# Changing a minibinder against PTS galactitol transporter subunit IIB

How can a helical binder grip a surface that mixes charges, polar loops and nonpolar side chains? Polar groups that give up water need new partners, while nonpolar ones need a close fit. Here a 94-residue minibinder faces that problem on PTS galactitol transporter subunit IIB from an Actinomycetes bacterium.

Target sequence: MNTEKNRKKKILCSCGTGIASCSFISSEIEKLLAENGVDAEIIKCRMSDINDYCRKVDLIISTAQLPPSIDKTKISGIPFITGNNLEETKEEILKFFGK

Starting binder: NPASSFREVMAYIFYMGRDLSYRFWVLIEKNGGDKEYWEIADDFMDEFGEKAMEAAKELSVEEAMKRIDEIQKEIYEEFIEAVEEVAKEKAANN

Backbone model:
């Protein structure tokens, strides 16, 4: 119980168009989290590695379409690129962290 | 407005990339879902992103979008061939 409340959350960031877009998206997520006092680690990986990491993380943020067999909360990273629905996406992320 | 036009093409690249990743997932699952197919998909997604970004930098919005459509189609066709090659090798070794 108490260790779970104090456990640092982990976000897996995986982007279909290469690791460079994950660097931008992860930077935007870090800024959002810092502004709201959320302490979480961001792990970046390629799509081929998602299954190796999915049990080790709490949330997946991706620009790719992920298989439904991945049993983890998923949030699209595309709004960080386009600006469309960006505020809604930020709220969804913060809600995941109880903010 | 050049900044607005570039943002429009960037959005298109990411939506087309997401569509391409869906097509990859469907084909991979048809072939058993092995991690090797996803490793191949990683490489083809990198190629898509590189070629699509080149088109976005060099062409008008309309020409870039047309080129991105062509790139996606070519990449998917090459992915099909690569998956079929691996699947044949796996069947032959079994």
């Amino acid at each position: 119980m108490n260790t779970e409340k104090n456990r640092k959350k982990k976000i897996l960031c995986s982007c279909g168009t290469g690791i460079a877009s994950c660097s931008f998206i992860s930077s935007e997520i870090e800024k959002l989290l810092a502004e709201n006092g959320v302490d979480a680690e961001i792990i970046k990986c390629r799509m081929s590695d998602i299954n190796d990491y999915c049990r080790k993380v709490d949330l997946i943020i991706s620009t790719a379409q992920l298989p439904p067999s991945i049993d983890k909360t998923k949030i699209s990273g595309i709004p960080f690129i386009t600006g469309n629905n960006l505020e809604e996406t930020k709220e969804e992320i913060l809600k995941f962290f109880g903010k | 407005n050049p900044a607005s036009s570039f943002r429009e093409v960037m959005a298109y690249i990411f939506y087309m990339g997401r569509d391409l990743s869906y097509r990859f997932w469907v084909l991979i699952e048809k072939n058993g879902g092995d991690k090797e197919y996803w490793e191949i998909a990683d490489d083809f997604m990198d190629e898509f992103g590189e070629k699509a970004m080149e088109a976005a930098k060099e062409l008008s919005v309309e020409e870039a979008m047309k080129r991105i459509d062509e790139i996606q189609k070519e990449i998917y066709e090459e992915f099909i061939e690569a998956v079929e090659e691996v699947a044949k090798e796996k069947a032959a070794n079994n």

Every structure and binding effect described here is computed, not measured. Each candidate is built on the current lead, the best design so far. Residues belong to the binder unless marked as the target's.

## R to N at position 7, R to Q at 18, K to E at 35, D to S at 42

Is this candidate a downgrade from the starting design? Yes, a large predicted downgrade.

It has no reliable modelled placement. Beforehand, K35 pairs with target D49 and D52, and D42 with target R46, so disrupted charge pairing may contribute.

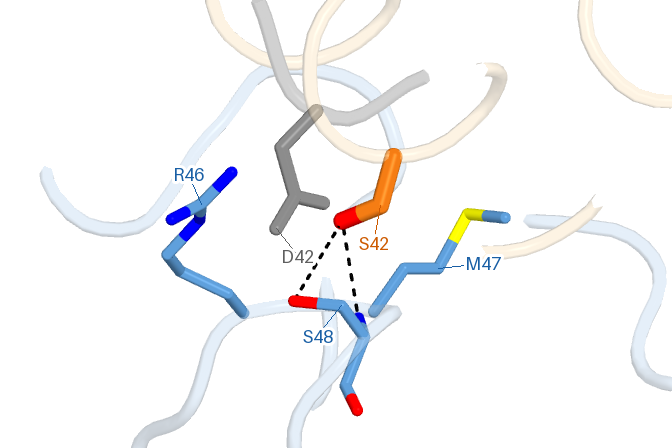
D to S at position 42 beside target R46, M47 and S48, with the old side chain gray, the new orange and the target blue. These views use one predicted model apiece and draw its polar contacts as dashes; a bond that most other predictions lack is treated as absent in the text.

## G to A at position 17, R to D at 18, W to Y at 25, M to I at 45

How does this candidate fare against the current lead? It is predicted to fare far worse.

Its docking is uncertain. The changes reverse a charge beside target Q65 and shrink the ring against target P67 and P68, but their effects cannot be separated.

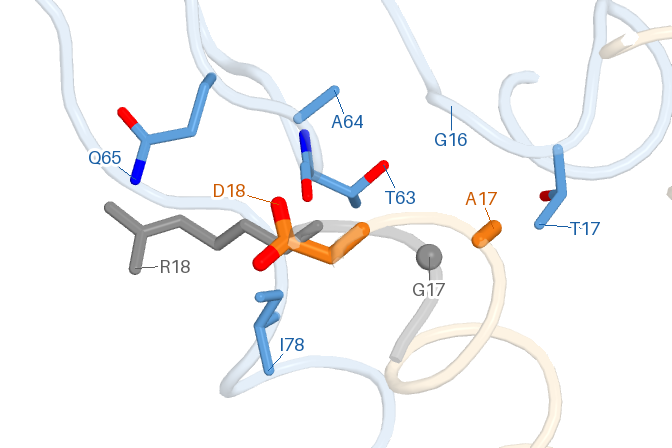
R to D at position 18 and G to A at 17, near target T17, Q65 and I78.

## D to W at position 46

Does this change leave the target bound more firmly? No, less firmly in the prediction.

The salt bridge to target R46 gives way to packing against target G18, and the backbone of D42 loses its hydrogen bond to that arginine. The ring apparently cannot repay the lost polar interactions.

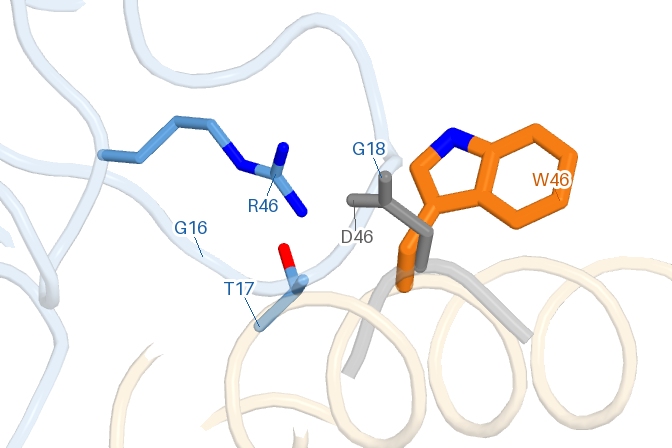
D to W at position 46, near target G18 and R46.

## R to W at position 18

True or false: this change strengthens binding? True, predicted binding improves, and this candidate becomes the current lead.

On helix 1, R18 hydrogen-bonds to target Q65 and lies against target I78. W18 touches both, adds target T63, A64 and S76, and bonds to the glutamine through its backbone. The broad, rigid indole probably fills this patch better than a flexible charged chain.

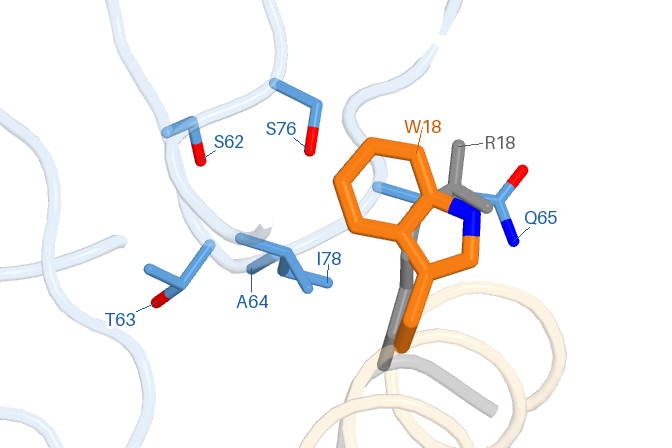
R to W at position 18, among target T63, A64, Q65, S76 and I78.

## S to Q at position 21, W to F at 38, D to V at 42, D to N at 46

Should this candidate count as a downgrade? Yes, a severe one by prediction.

No dependable complex emerges. Valine cannot reproduce D42's side-chain hydrogen bonds to target M47 and S48, and N46 has no charge for target R46; either could matter.

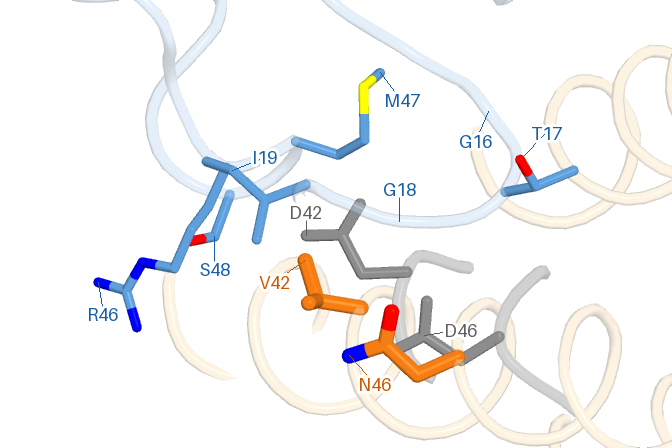
D to V at position 42 and D to N at 46, near target R46, M47 and S48.

## A to L at position 11, E to I at 39, D to R at 42, G to A at 49

How does this combination fare? Its computed binding is much worse.

The new contacts are unresolved. R42 puts a long positive side chain where aspartate accepts hydrogen bonds near target R46, a plausible liability among these changes.

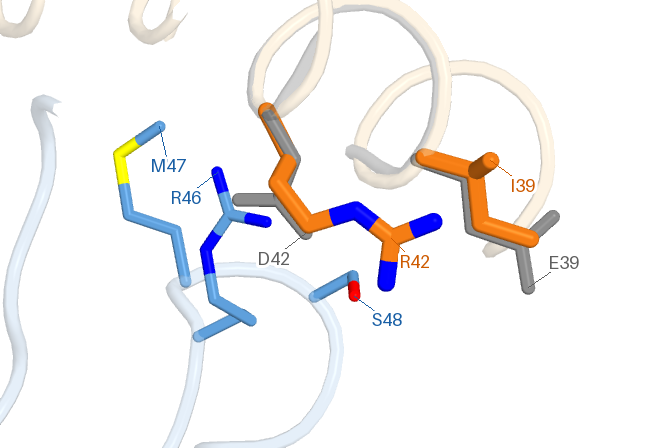
D to R at position 42 and E to I at 39, overlaid on the earlier pose beside target R46, M47 and S48.

## Y to K at position 22, E to D at 29, E to K at 39, D to Y at 42

Is the target held more firmly here? No, it is modelled as less firmly held.

The binder shifts, with Y42 resting against target M47, I50, N51 and P67, while D29 loses E29's contact with that proline. The new packing may not compensate for D42's hydrogen bonds.

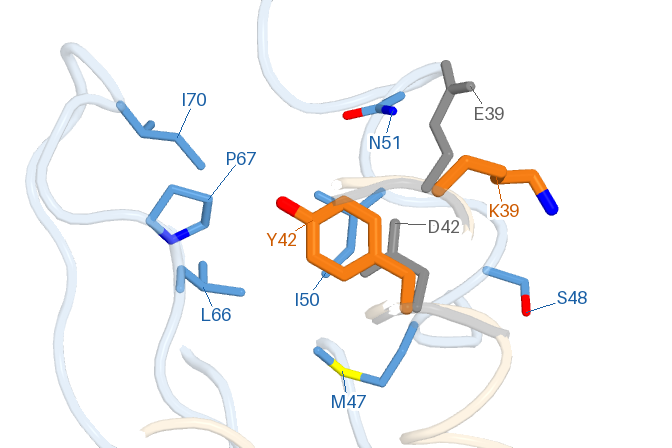
D to Y at position 42 and E to K at 39, near target M47, S48 and P67, with the old binder overlaid on the new pose.

## R to S at position 7, K to E at 35, D to A at 42, D to E at 46

True or false: these changes strengthen binding? False; predicted binding gets weaker.

E46 keeps the salt bridge to target R46, and E39 and D43 join it. However, S7 and A42 lose hydrogen bonds, and E35 brings negative charge close to target D52. Those costs seem to outweigh the gains.

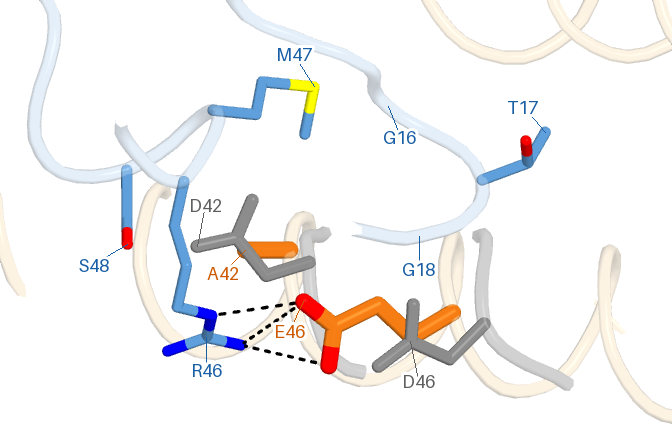
D to A at position 42 and D to E at 46, beside target R46, M47 and S48.

## E to K at position 54

Is this change a downgrade? No, essentially a lateral move in the prediction, and it is not kept.

Neither side chain at this helix 2 position steadily touches the target, which probably explains why charge reversal is tolerated.

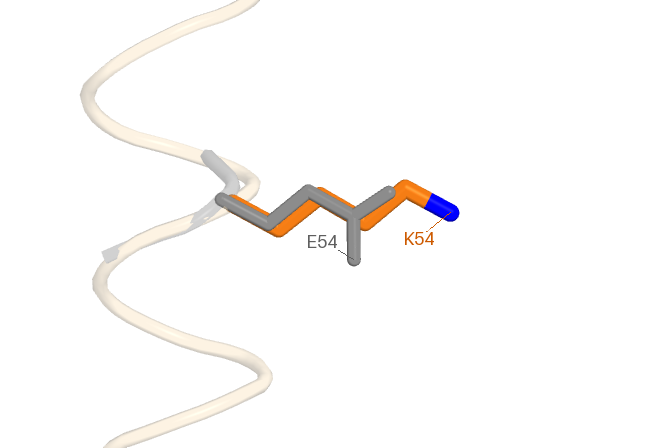
E to K at position 54, with no target residue near enough to draw.

## W to S at position 25

How does this candidate compare with the current lead? It is predicted to fare worse.

W25 spreads across the target loop from Q65 to P68, whereas S25 makes no lasting contact. W18 and E29 also lose contacts. Aromatic faces suit proline rings, and this large one may help seat helix 1.

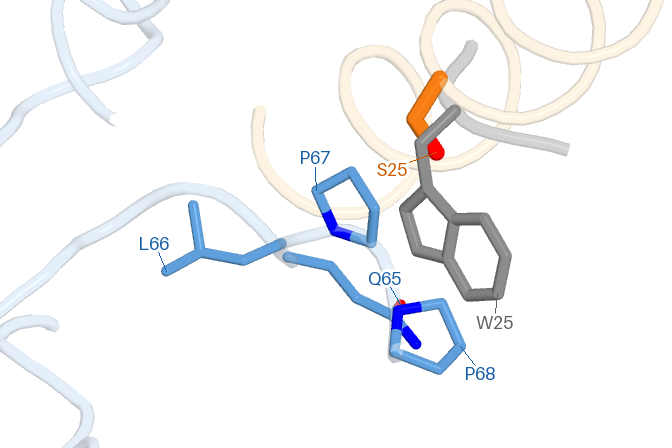
W to S at position 25, beside target Q65, L66, P67 and P68.

## I to V at position 80

Does valine leave the target bound more firmly? No, about as firmly in the model, so I80 stays.

This change trims a carbon from helix 3, where neither residue engages the target.

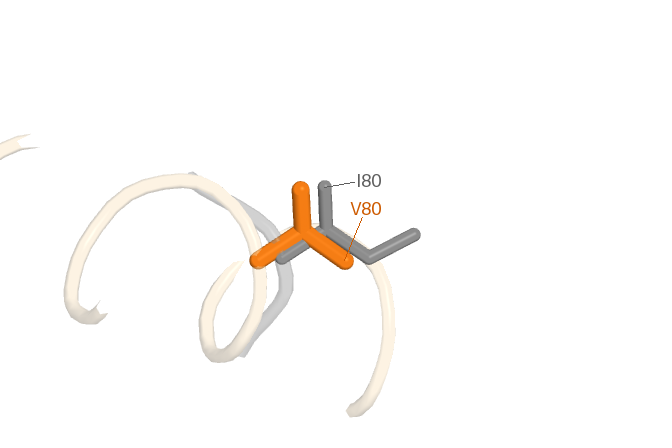
I to V at position 80, with no target residue in drawing range.

## M to S at position 10, I to V at 13, K to A at 35, D to G at 42

True or false: this set strengthens binding? False; computed binding gets far weaker.

A35 gives up the salt bridges to target D49 and D52, and G42 merely grazes target S48. Glycine may also loosen helix 2, though no single cause is isolated.

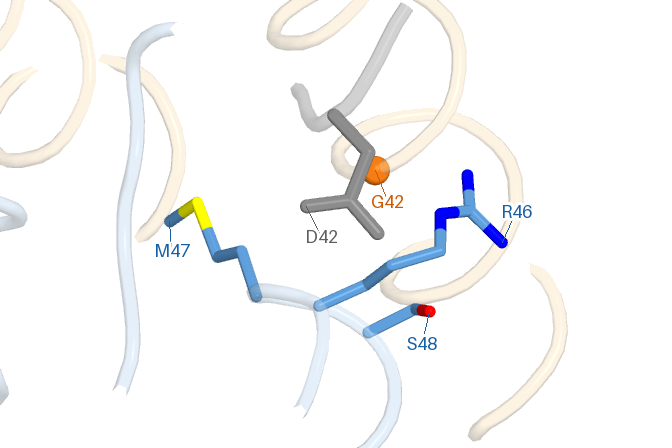
D to G at position 42, beside target R46, M47 and S48.

## F to Y at position 14

Is tyrosine a step down? No, it is predicted to be a sideways move, and F14 remains.

Y14 keeps the packing against target I19, T63, I78 and I81 and adds target T17, while W18's hydrogen bond and W25's contact with target Q65 disappear. The shared ring seems to matter more than the hydroxyl.

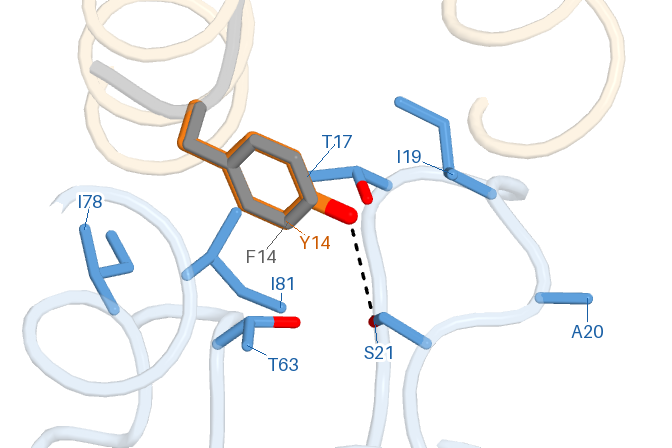
F to Y at position 14, among target T17, I19, T63, I78 and I81.

## I to V at position 40

How does this change fare? About equally by prediction, and it is not carried forward.

Although close to D42 on helix 2, neither residue makes sustained target contact, so there is probably little to lose.

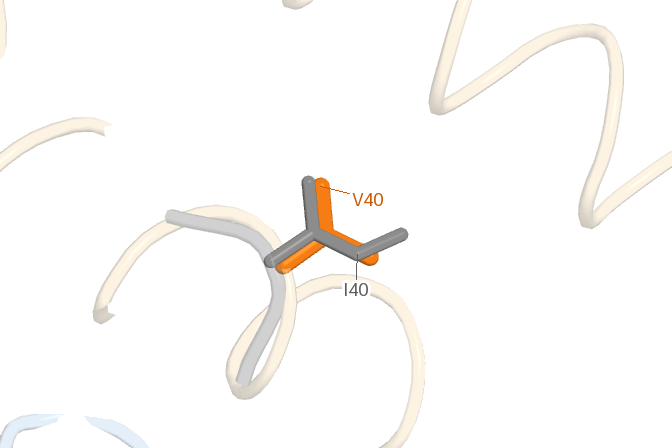
I to V at position 40, with no target residue close enough to show.

## V to I at position 9, Y to E at 15, Y to K at 22, V to K at 61

Does this candidate hold the target more firmly? Yes, more firmly in the prediction, and all four changes join W18 in the current lead.

E15 only brushes target T82 and N84, K22 lies against target Q65 as Y22 does, and I9 and K61 have no steady target partners. These contacts do not explain the gain, and no change can be credited alone.

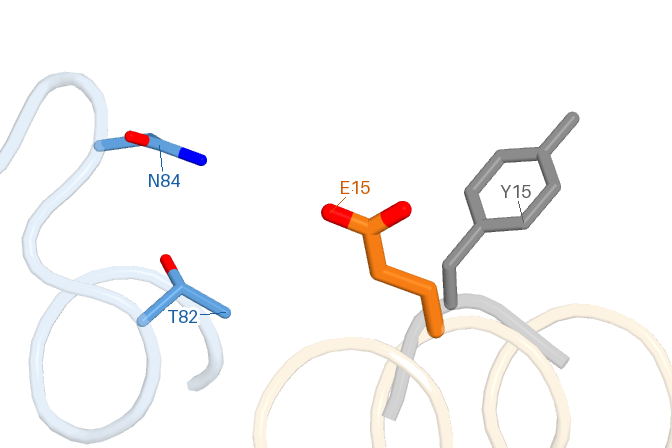
Y to E at position 15, near target T82 and N84.

## S to V at position 21, E to F at 29, K to H at 35, W to D at 38

True or false: this combination strengthens binding? False; binding is expected to be much weaker.

Its placement is unreliable. In the current lead, S21 and E29 hydrogen-bond to the target, K35 forms salt bridges, and W38 covers target M47, S48 and P67. A small acid seems poorly suited to that last, largely nonpolar patch.

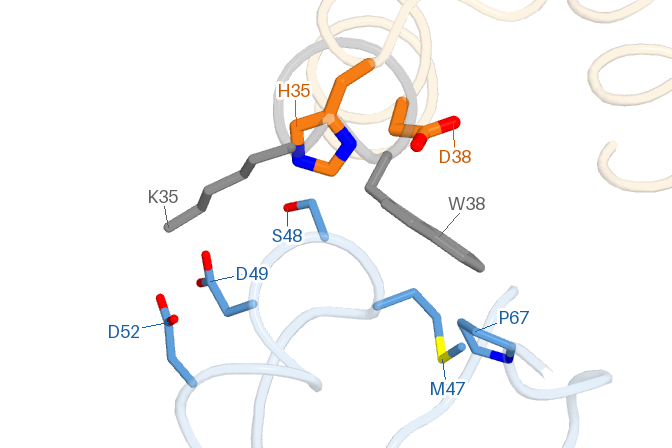
W to D at position 38 and K to H at 35, near target M47, D49, D52 and P67.

## E to K at position 84

Should this change be considered a downgrade? No, computed binding is about level, and E84 stays.

Neither residue on helix 3 holds a target contact. Added packing by E39 and M45 on target S48 and M47, respectively, brings no evident benefit.

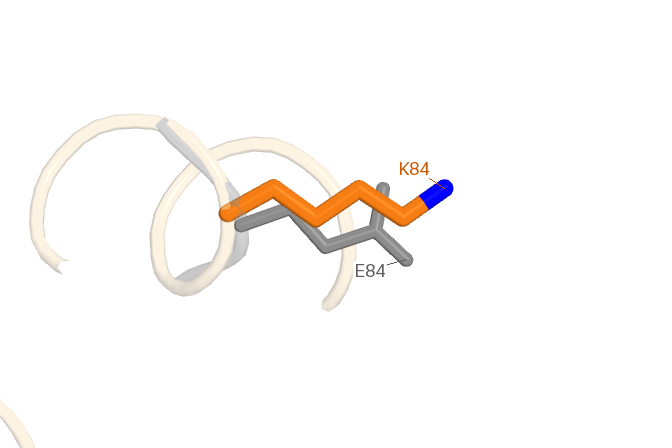
E to K at position 84, with no target residue near enough to include.

## A to N at position 11, K to L at 22, E to K at 39, D to N at 42

How does this set fare against the current lead? Far worse, according to the prediction.

N42 still hydrogen-bonds to target R46 and S48 but loses the bonds to the backbone of target M47 and S48. The other changed positions keep their contacts. This suggests that aspartate's carboxylate matters beyond its shape, although the accompanying changes could contribute.

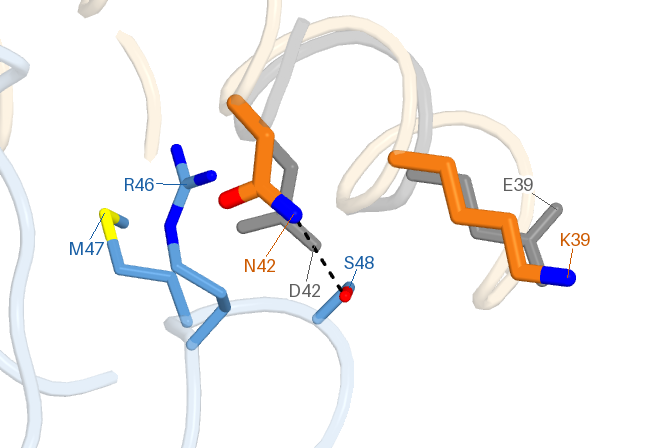
D to N at position 42 and E to K at 39, beside target R46, M47 and S48.

## R to W at position 7, W to Q at 18, W to N at 25, F to T at 48

Is the target bound more firmly after these changes? No, far less firmly by prediction.

No trustworthy arrangement emerges. Smaller polar residues replace the rings along target T63 to P68 and against target T17, so lost packing is a likely reason.

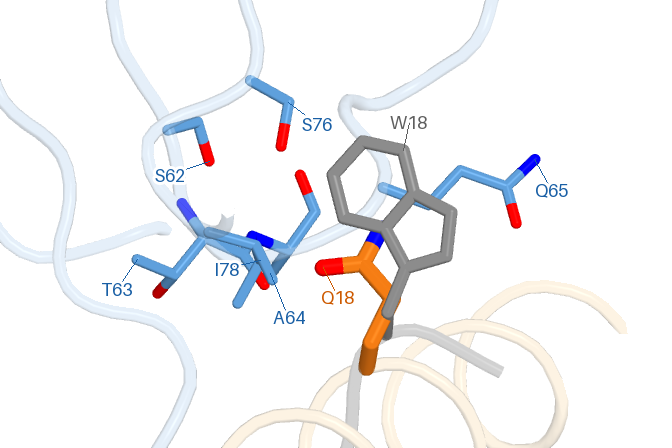
W to Q at position 18, among target T63, A64, Q65, S76 and I78.

## The resulting design and what the target wants

The best design carries V to I at position 9, Y to E at 15, R to W at 18, Y to K at 22 and V to K at 61. It is predicted to bind far better than the start.

Final sequence: NPASSFREIMAYIFEMGWDLSKRFWVLIEKNGGDKEYWEIADDFMDEFGEKAMEAAKELSKEEAMKRIDEIQKEIYEEFIEAVEEVAKEKAANN

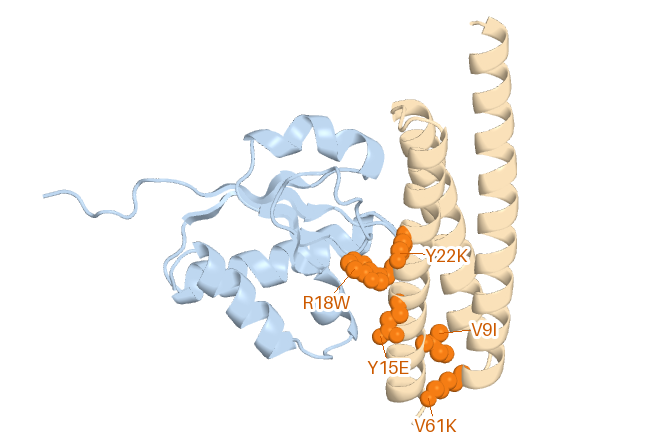
The whole final complex, with the target pale blue, the binder pale orange and side chains that differ from the start as orange spheres.

On helix 1, the predictions favor broad aromatic side chains: tryptophan at 18 against target T63 to Q65, S76 and I78, tryptophan at 25 over the target's proline-bearing loop, and phenylalanine or tyrosine at 14. Single changes support each choice. The binder's small S21 adds a hydrogen bond to the backbone of target Q65.

On helix 2, they favor an acid at 46 for target R46, lysine at 35 for target D49 and D52, and tryptophan at 38 over target M47 and P67. Aspartate at 42 appears to cap the start of a target helix, where backbone NH groups need acceptors. Every candidate replacing it fares worse, though positions 21, 35, 38 and 42 are never changed alone.

The predictions argue against shrinking the interface tryptophans, removing the carboxylates at 42 and 46, or facing the target's acids with another acid. Single changes outside the interface, at 40, 54, 80 and 84, make little predicted difference.